The target was ribosome maturation factor RimP.

Target sequence: MDKECKSNLESLLQGVAKEFNLKIHSLDILTNQNPIIVKIIICKTNKDDITLDDCSRFNNPAISVIENSNLLNCSYVLEISSQGVSDELTSERDFKTFKGFPVNVELNQKNSQIKFLNGLLYEKSKDYLAINIKGKIKKIPFNEVLKVSLCTFKD

Starting minibinder sequence: GPQIIFFIRINPDGQFRFTFVSARDPEILRRYRREARRAVREAEAMLPRLSPDDRARARELIAESRRQQ

Co-folded model of the target and the binder:
């Protein structure tokens, strides 16, 4: 993806965003992926929090202008999200809500050769995080866990 | 022309992420249809934590996602 194509794409999407009182906070194109991923972070032009309806109204016009522009000649993924969105599980409520869902666990490198583990969230206690890796429950002392994130669809 | 797959994620912090996949490759389509089904399960898990208005809108978007799978 050359810089002219990225600039043209951003200009096109800025036009759509302006129509809905939104702005493009950032646009990133991950060309090392197959399919490529166009990540758009939108925000409101005022300081109000963006709503689900704001994102939803932006989505179809955004797709339409990209498809009609012929700027992308390949398979692609368009990801549209609000500013500040995070996949991280932090509260006790989060760990209850997403039991059984795929998670990525980042570990303290000093204690392990493995920087990341992927598995299904089983439970969290004060002392450990339990994840299911291919049918086996692994309990990880929580002081070794740096971050737990809901796994997106590309690992 | 290419096929479009649409799905919504509702993140743990309550923020939203929309994904559109434009592809012709059957393997890419199969992979992302599977991911869309997973995203529906995630979004449904978050529904009780949403405001009534957001919950209603999320249900509509989930239904739309299912129709395209």
């Amino acid at each position: 993806m050359d810089k002219e194509c990225k600039s043209n794409l951003e200009s096109l999407l800025q036009g759509v965003a302006k129509e809905f009182n939104l702005k493009i906070h950032s646009l990133d194109i991950l060309t090392n992926q197959n399919p490529i991923i166009v990540k758009i972070i939108i925000c409101k032009t005022n300081k109000d929090d963006i709503t689900l309806d704001d994102c939803s109204r932006f989505n179809n016009p955004a797709i339409s202008v990209i498809e009609n522009s012929n700027l992308l000649n390949c398979s692609y993924v368009l990801e549209i999200s609000s500013q500040g969105v995070s996949d991280e599980l932090t509260s006790e409520r989060d760990f209850k809500t997403f039991k059984g869902f795929p998670v990525n666990v980042e570990l303290n490198q000093k204690n392990s050769q493995i920087k990341f583990l992927n598995g299904l969230l089983y439970e969290k206690s004060k002392d450990y995080l339990a994840i299911n890796i291919k049918g086996k429950i692994k309990k990880i002392p929580f002081n070794e866990v740096l971050k737990v994130s809901l796994c997106t669809f590309k690992d | 022309g290419p096929q479009i797959i649409f799905f919504i994620r509702i993140n743990p912090d309550g923020q939203f992420r929309f994904t559109f996949v434009s592809a012709r490759d059957p393997e890419i389509l199969r992979r992302y249809r599977r991911e869309a089904r997973r995203a529906v399960r995630e979004a449904e898990a978050m529904l009780p934590r949403l405001s009534p208005d957001d919950r209603a809108r999320a249900r509509e978007l989930i239904a739309e996602s299912r129709r395209q799978q």

All structures and effects on binding described here were inferred by computation, not observed in experiments.

## Trial 1: Arg49Asn

The starting binder was the first template, the best design so far against which a variant was judged. Its Arg49, in helix 1, formed a salt bridge with target Asp94 and a hydrogen bond to Thr97, but lay against the like-charged Arg93. Arg49Asn left predicted binding about the same, and the template was kept. The asparagine made no steady target contact, and the binder shifted. Lost attraction and relieved repulsion may have cancelled.

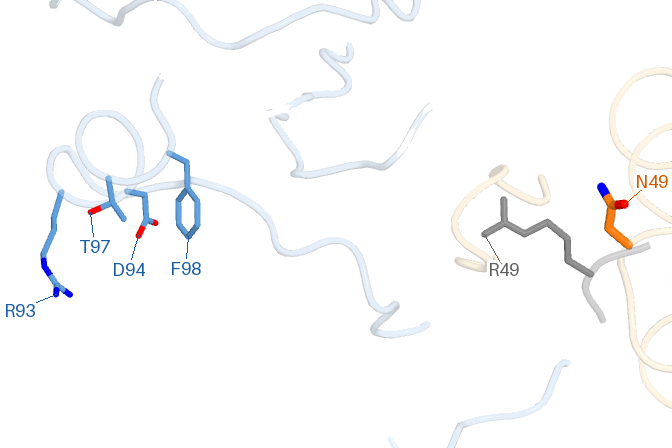
Arg49Asn, with the old side chain in gray, the new one in orange, and target Arg93, Asp94, Thr97 and Phe98 in blue. Each close-up shows one of several predicted models, with close polar atoms joined by dashes; the text follows the consensus of the predictions, so the two can differ.

## Trial 2: Thr19Lys

Thr19, in binder strand 2, only grazed target Val77, Leu78 and Glu79. Thr19Lys was predicted to diminish binding and was discarded. The lysine lay against Val77 and formed a salt bridge with Glu79, but the binder shifted and its Asn11 lost contact with target Val85 and Ser86. The new charge pair may not have repaid the cost of desolvating and ordering a long side chain.

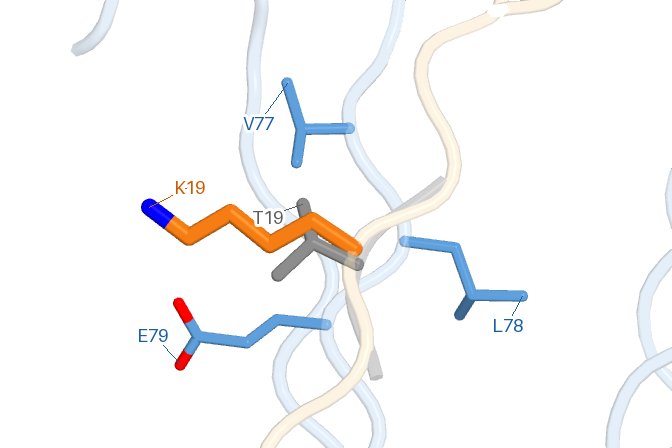
Thr19Lys beside target Val77, Leu78 and Glu79.

## Trial 3: Arg17Tyr/Ala58Ile

Binder Arg17, in strand 2, touched target Ser81 and paired with Asp87, while binder Ala58, in helix 2, brushed target Leu52. With Arg17Tyr/Ala58Ile, predicted binding was far weaker, so the template stood. The binder adopted a different pose, in which Tyr17 scarcely reached target Ser82 and Gly84 and Ile58 made no steady contact. Either the rigid ring or the added bulk in the helix could have upset the fit.

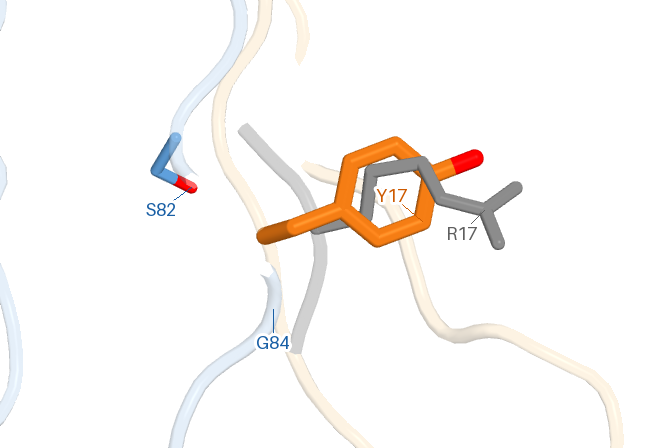
Arg17Tyr near target Ser82 and Gly84, with the old binder superimposed on the new pose.

## Trial 4: Phe18Trp/Phe20Gly

In binder strand 2, Phe18 rested against target Leu52, Cys55, Ser56 and Asn59, and Phe20 against target Asn59 and Ile63. The calculation was indifferent to Phe18Trp/Phe20Gly, which was not adopted. The tryptophan touched Ser56 and hydrogen-bonded to Asn59, and both positions kept their backbone hydrogen bonds, to target Ile80 and Leu78 respectively. Binder Ile4 now reached target Ile63, perhaps helping to offset the missing ring.

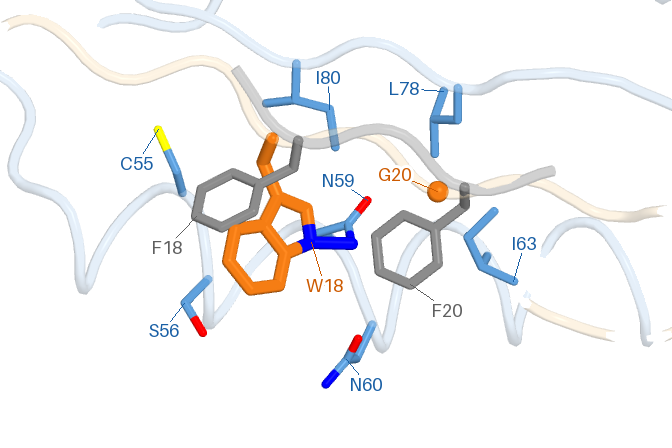
Phe18Trp/Phe20Gly among target Cys55, Ser56, Asn59, Ile63, Leu78 and Ile80.

## Trial 5: Arg57Lys

From binder helix 2, Arg57 contacted target Leu52, formed a salt bridge with Asp53 and hydrogen-bonded to Ser56. Arg57Lys made little difference to predicted binding and was set aside. Lysine lost the bond to Ser56 but preserved the packing and the salt bridge, suggesting that either long, positive side chain could serve.

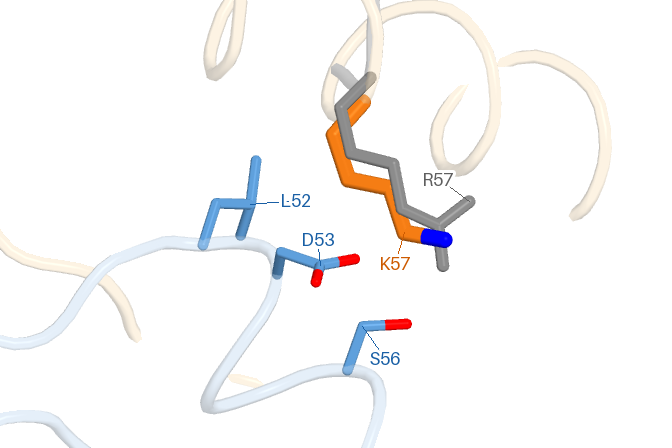
Arg57Lys with target Leu52, Asp53 and Ser56.

## Trial 6: Phe20Asn

The ring of binder Phe20 lay against both the polar Asn59 and the nonpolar Ile63 of the target. Phe20Asn was predicted to boost binding, and this variant became the template. The asparagine hydrogen-bonded to Asn59 while retaining contact with Ile63 and the backbone bond to target Leu78. Its amide probably helped by offering Asn59 a polar partner, which a phenyl ring could not do.

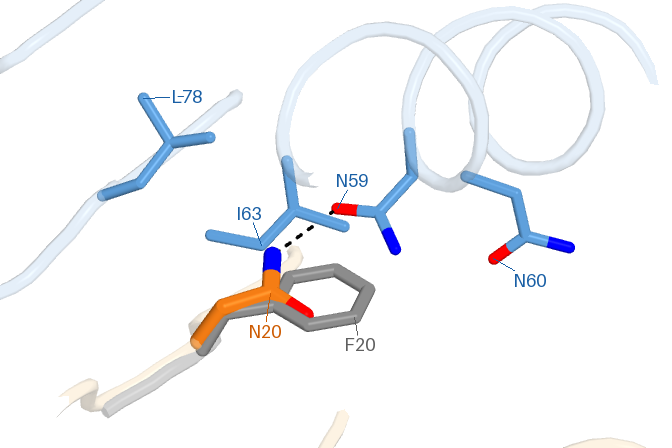
Phe20Asn beside target Asn59, Asn60, Ile63 and Leu78.

## Trial 7: Arg9Glu/Asn20Tyr

In the new template, Arg9 of strand 1 formed a salt bridge with target Asp87, and Asn20 bonded to target Asn59. Predicted binding was essentially unchanged by Arg9Glu/Asn20Tyr, and neither substitution was kept. The pose shifted, and Glu9 had no steady target partner. Tyr20 gave up the bond to Asn59 but nestled against target Ile63, Tyr76 and Leu78, so broader packing may have balanced the lost polar interactions.

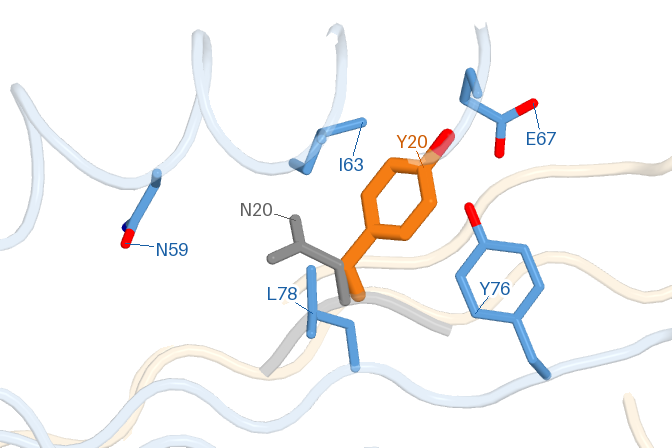
Asn20Tyr among target Asn59, Ile63, Glu67, Tyr76 and Leu78.

## Trial 8: Phe18Leu

Binder Phe18 spanned the target's helical residues Leu52, Cys55, Ser56 and Asn59. Phe18Leu was slightly favored by the calculation and joined Phe20Asn in the template. Leucine kept the contacts with Cys55 and Asn59 and the backbone bond to target Ile80. Elsewhere, binder Ile4 reached target Ile63, and binder Ile8 and Asp54 engaged target Leu52. The smaller hydrophobic side chain may have let the surrounding surfaces settle together.

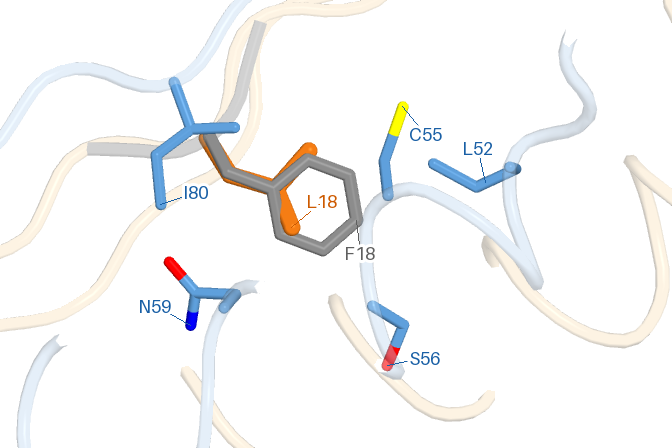
Phe18Leu with target Leu52, Cys55, Ser56, Asn59 and Ile80.

## Trial 9: Ile8Trp

Ile8, in binder strand 1, now leaned on target Leu52. Ile8Trp was neither favored nor disfavored by the calculation, so isoleucine stayed. Tryptophan touched the same leucine and found no further partner, which suggested that extra hydrophobic surface had little use here.

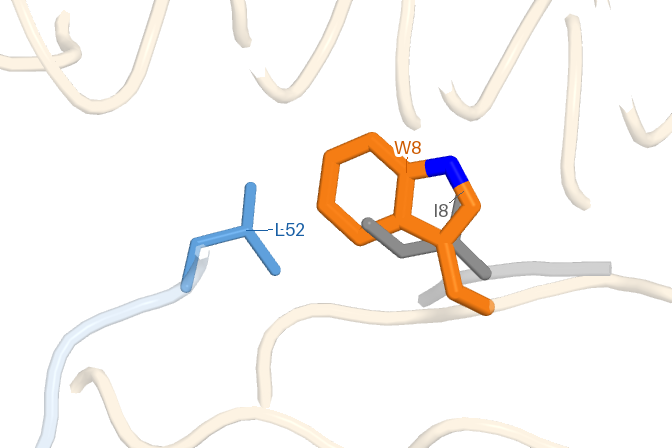
Ile8Trp beside target Leu52, with the old binder overlaid on the new pose.

## Trial 10: Asn11Gln/Arg57Lys

In this template, Asn11 of strand 1 only skimmed target Val85 and Ser86, while Arg57 lay against target Leu52 and paired with Asp53. Asn11Gln/Arg57Lys had no appreciable effect on predicted binding and was not carried forward. The glutamine hydrogen-bonded to the backbone of target Phe153, and lysine again maintained the salt bridge. Packing lost by binder Ile4 and Ile8 may have offset the new bond.

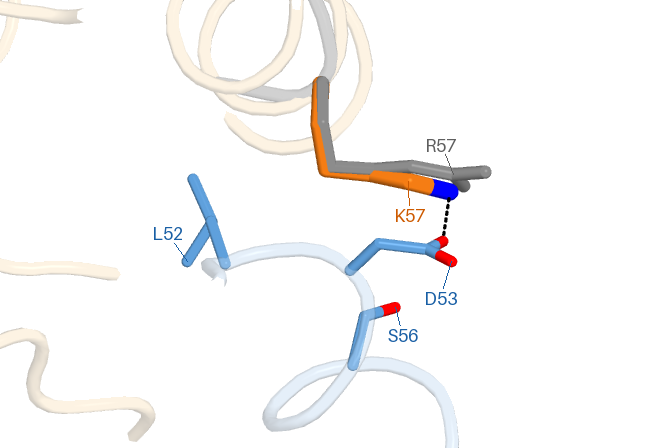
Arg57Lys near target Leu52, Asp53 and Ser56, with the old binder placed on the new pose.

## Trial 11: Asn11Ala

Asn11Ala removed the amide from binder Asn11, which had only marginal contact with target Val85 and Ser86. Predicted binding held level, and the template was retained. Alanine grazed the same residues and target Asp87, implying that the amide had contributed little in this template.

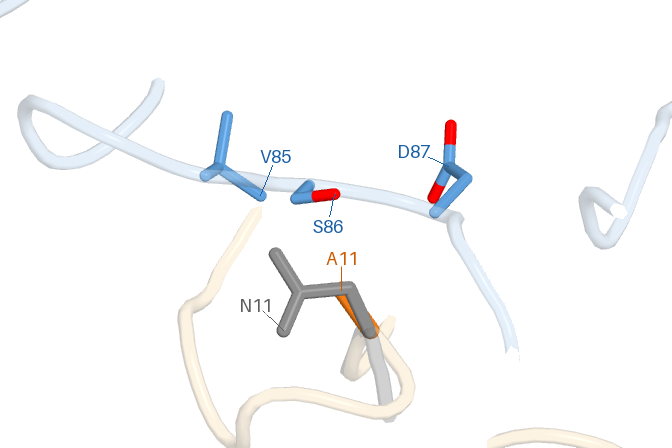
Asn11Ala near target Val85, Ser86 and Asp87, with the old binder superimposed on the new pose.

## Trial 12: Phe16Asn/Ser22Tyr

In binder strand 2, Phe16 sat against target Thr51, Leu52 and Cys55, while Ser22 touched target Tyr76 and hydrogen-bonded to Glu67. The calculation disfavored Phe16Asn/Ser22Tyr, and the pair was dropped. Tyr22 preserved the serine's interactions. Asn16 kept its backbone bonds to target Ser82, but of the ring's packing partners only Leu52 remained. Reduced hydrophobic burial at position 16 was a plausible cause, although neither substitution was tested alone.

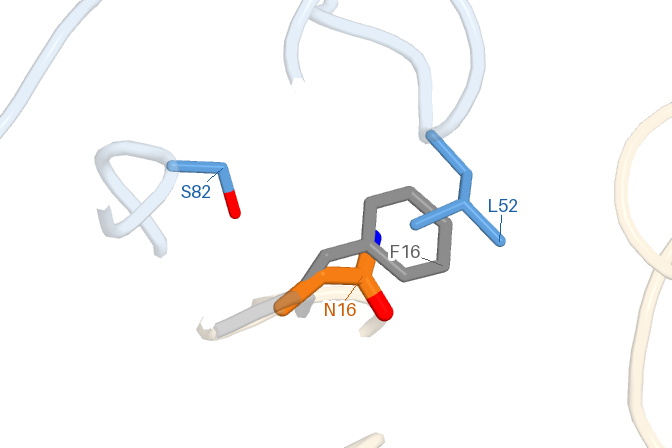
Phe16Asn beside target Leu52 and Ser82, with the old binder overlaid on the new pose.

## Trial 13: Asn11Ile/Ile28Asn

Binder Asn11 lay just within reach of target Val85 and Ser86, and binder Ile28, in helix 1, rested on target Pro35. With Asn11Ile/Ile28Asn, predicted binding was much as before, so the template did not change. Ile11 made no lasting contact, while Asn28 still met Pro35. That contact apparently did not demand a hydrophobic side chain.

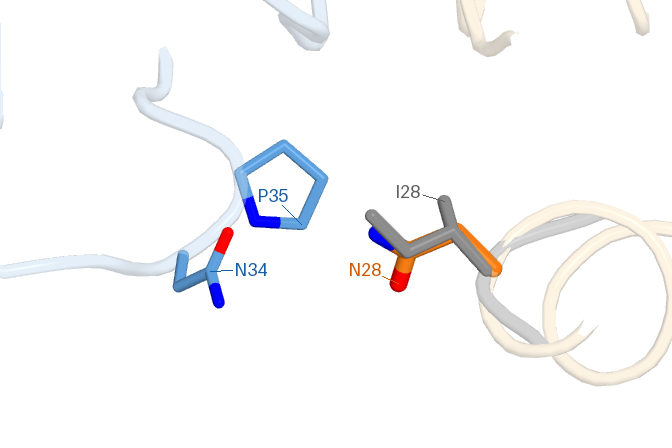
Ile28Asn near target Asn34 and Pro35, with the old binder placed on the new pose.

## Trial 14: Arg57Ile

Arg57Ile put a neutral, branched side chain in place of the binder arginine that touched target Leu52 and paired with Asp53. Predicted binding was weaker, and arginine was retained. Isoleucine touched both residues but could not form the salt bridge. Because lysine had been tolerated, loss of the positive charge was the likeliest explanation.

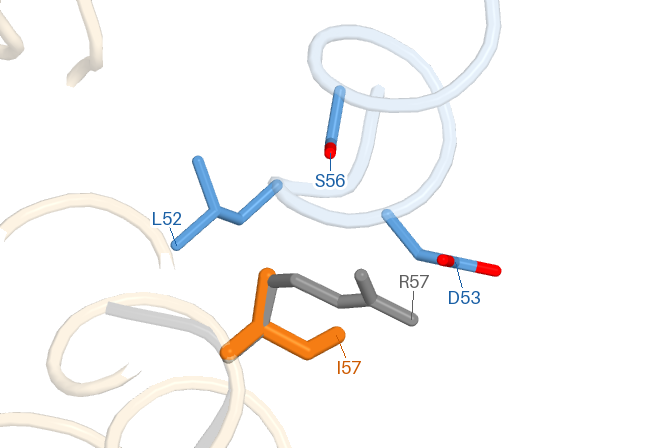
Arg57Ile beside target Leu52, Asp53 and Ser56, with the old binder superimposed on the new pose.

## Trial 15: Arg17Ile/Ala23Ser

In strand 2 of the template, Arg17 now formed a salt bridge with target Glu79 and a hydrogen bond to Ser81, while binder Ala23 hardly reached target Ser75. Arg17Ile/Ala23Ser was predicted to boost binding, and both substitutions were adopted. Ile17 lay against Glu79 without the arginine's polar bonds, Ser23 hydrogen-bonded to Ser75, and binder Phe16 gained packing against target Ser82. The new hydrogen bond and isoleucine's preference for β-strands may each have helped, but their effects were not separated.

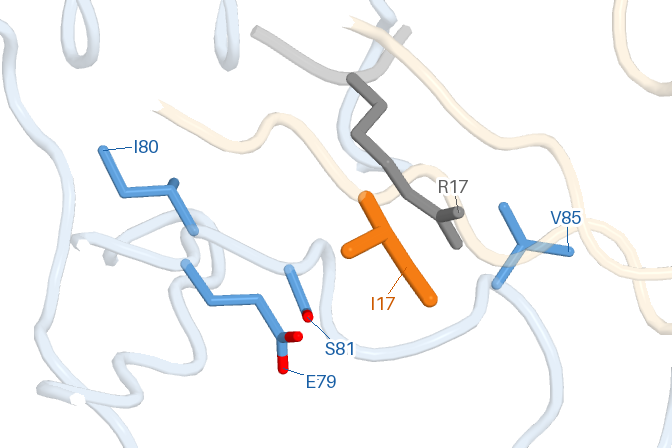
Arg17Ile with target Glu79, Ile80, Ser81 and Val85.

## The final design

The best design overall carried Arg17Ile/Phe18Leu/Phe20Asn/Ala23Ser. Its predicted binding was far stronger than that of the starting binder, and its interface was modelled with confidence.

Final sequence: GPQIIFFIRINPDGQFILTNVSSRDPEILRRYRREARRAVREAEAMLPRLSPDDRARARELIAESRRQQ

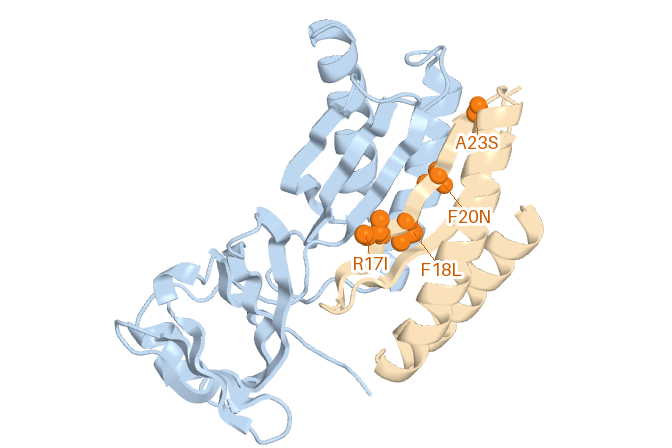
The whole final complex, with the target in pale blue, the binder in pale orange and the side chains that differ from the start as orange spheres.

## What RimP wants from a binder

The predictions favored a binder strand paired with the edge of a target strand, with backbone hydrogen bonds from binder positions 16, 18, 20 and 22 to target Ser82, Ile80, Leu78 and Tyr76 respectively. The preferred side chains ran from hydrophobic to polar: phenylalanine at 16 against target Leu52 and Cys55, leucine by a slight margin at 18, and asparagine at 20 to bond with target Asn59, although tyrosine was tolerated there in a double substitution. Serine at 22 bonded to target Glu67, and isoleucine at 17 and serine at 23 were favored as a pair. Outside the strand, position 57 was best served by arginine or lysine opposite target Asp53, whereas binder positions 8, 11, 28 and 49 tolerated the substitutions tried.

The predictions argued against lysine at 19, an uncharged isoleucine at 57, the pair Phe16Asn/Ser22Tyr and especially Arg17Tyr/Ala58Ile. An added salt bridge or a larger ring was not enough in itself. The favored designs kept the strand pairing and replaced several bulky side chains along it with smaller ones.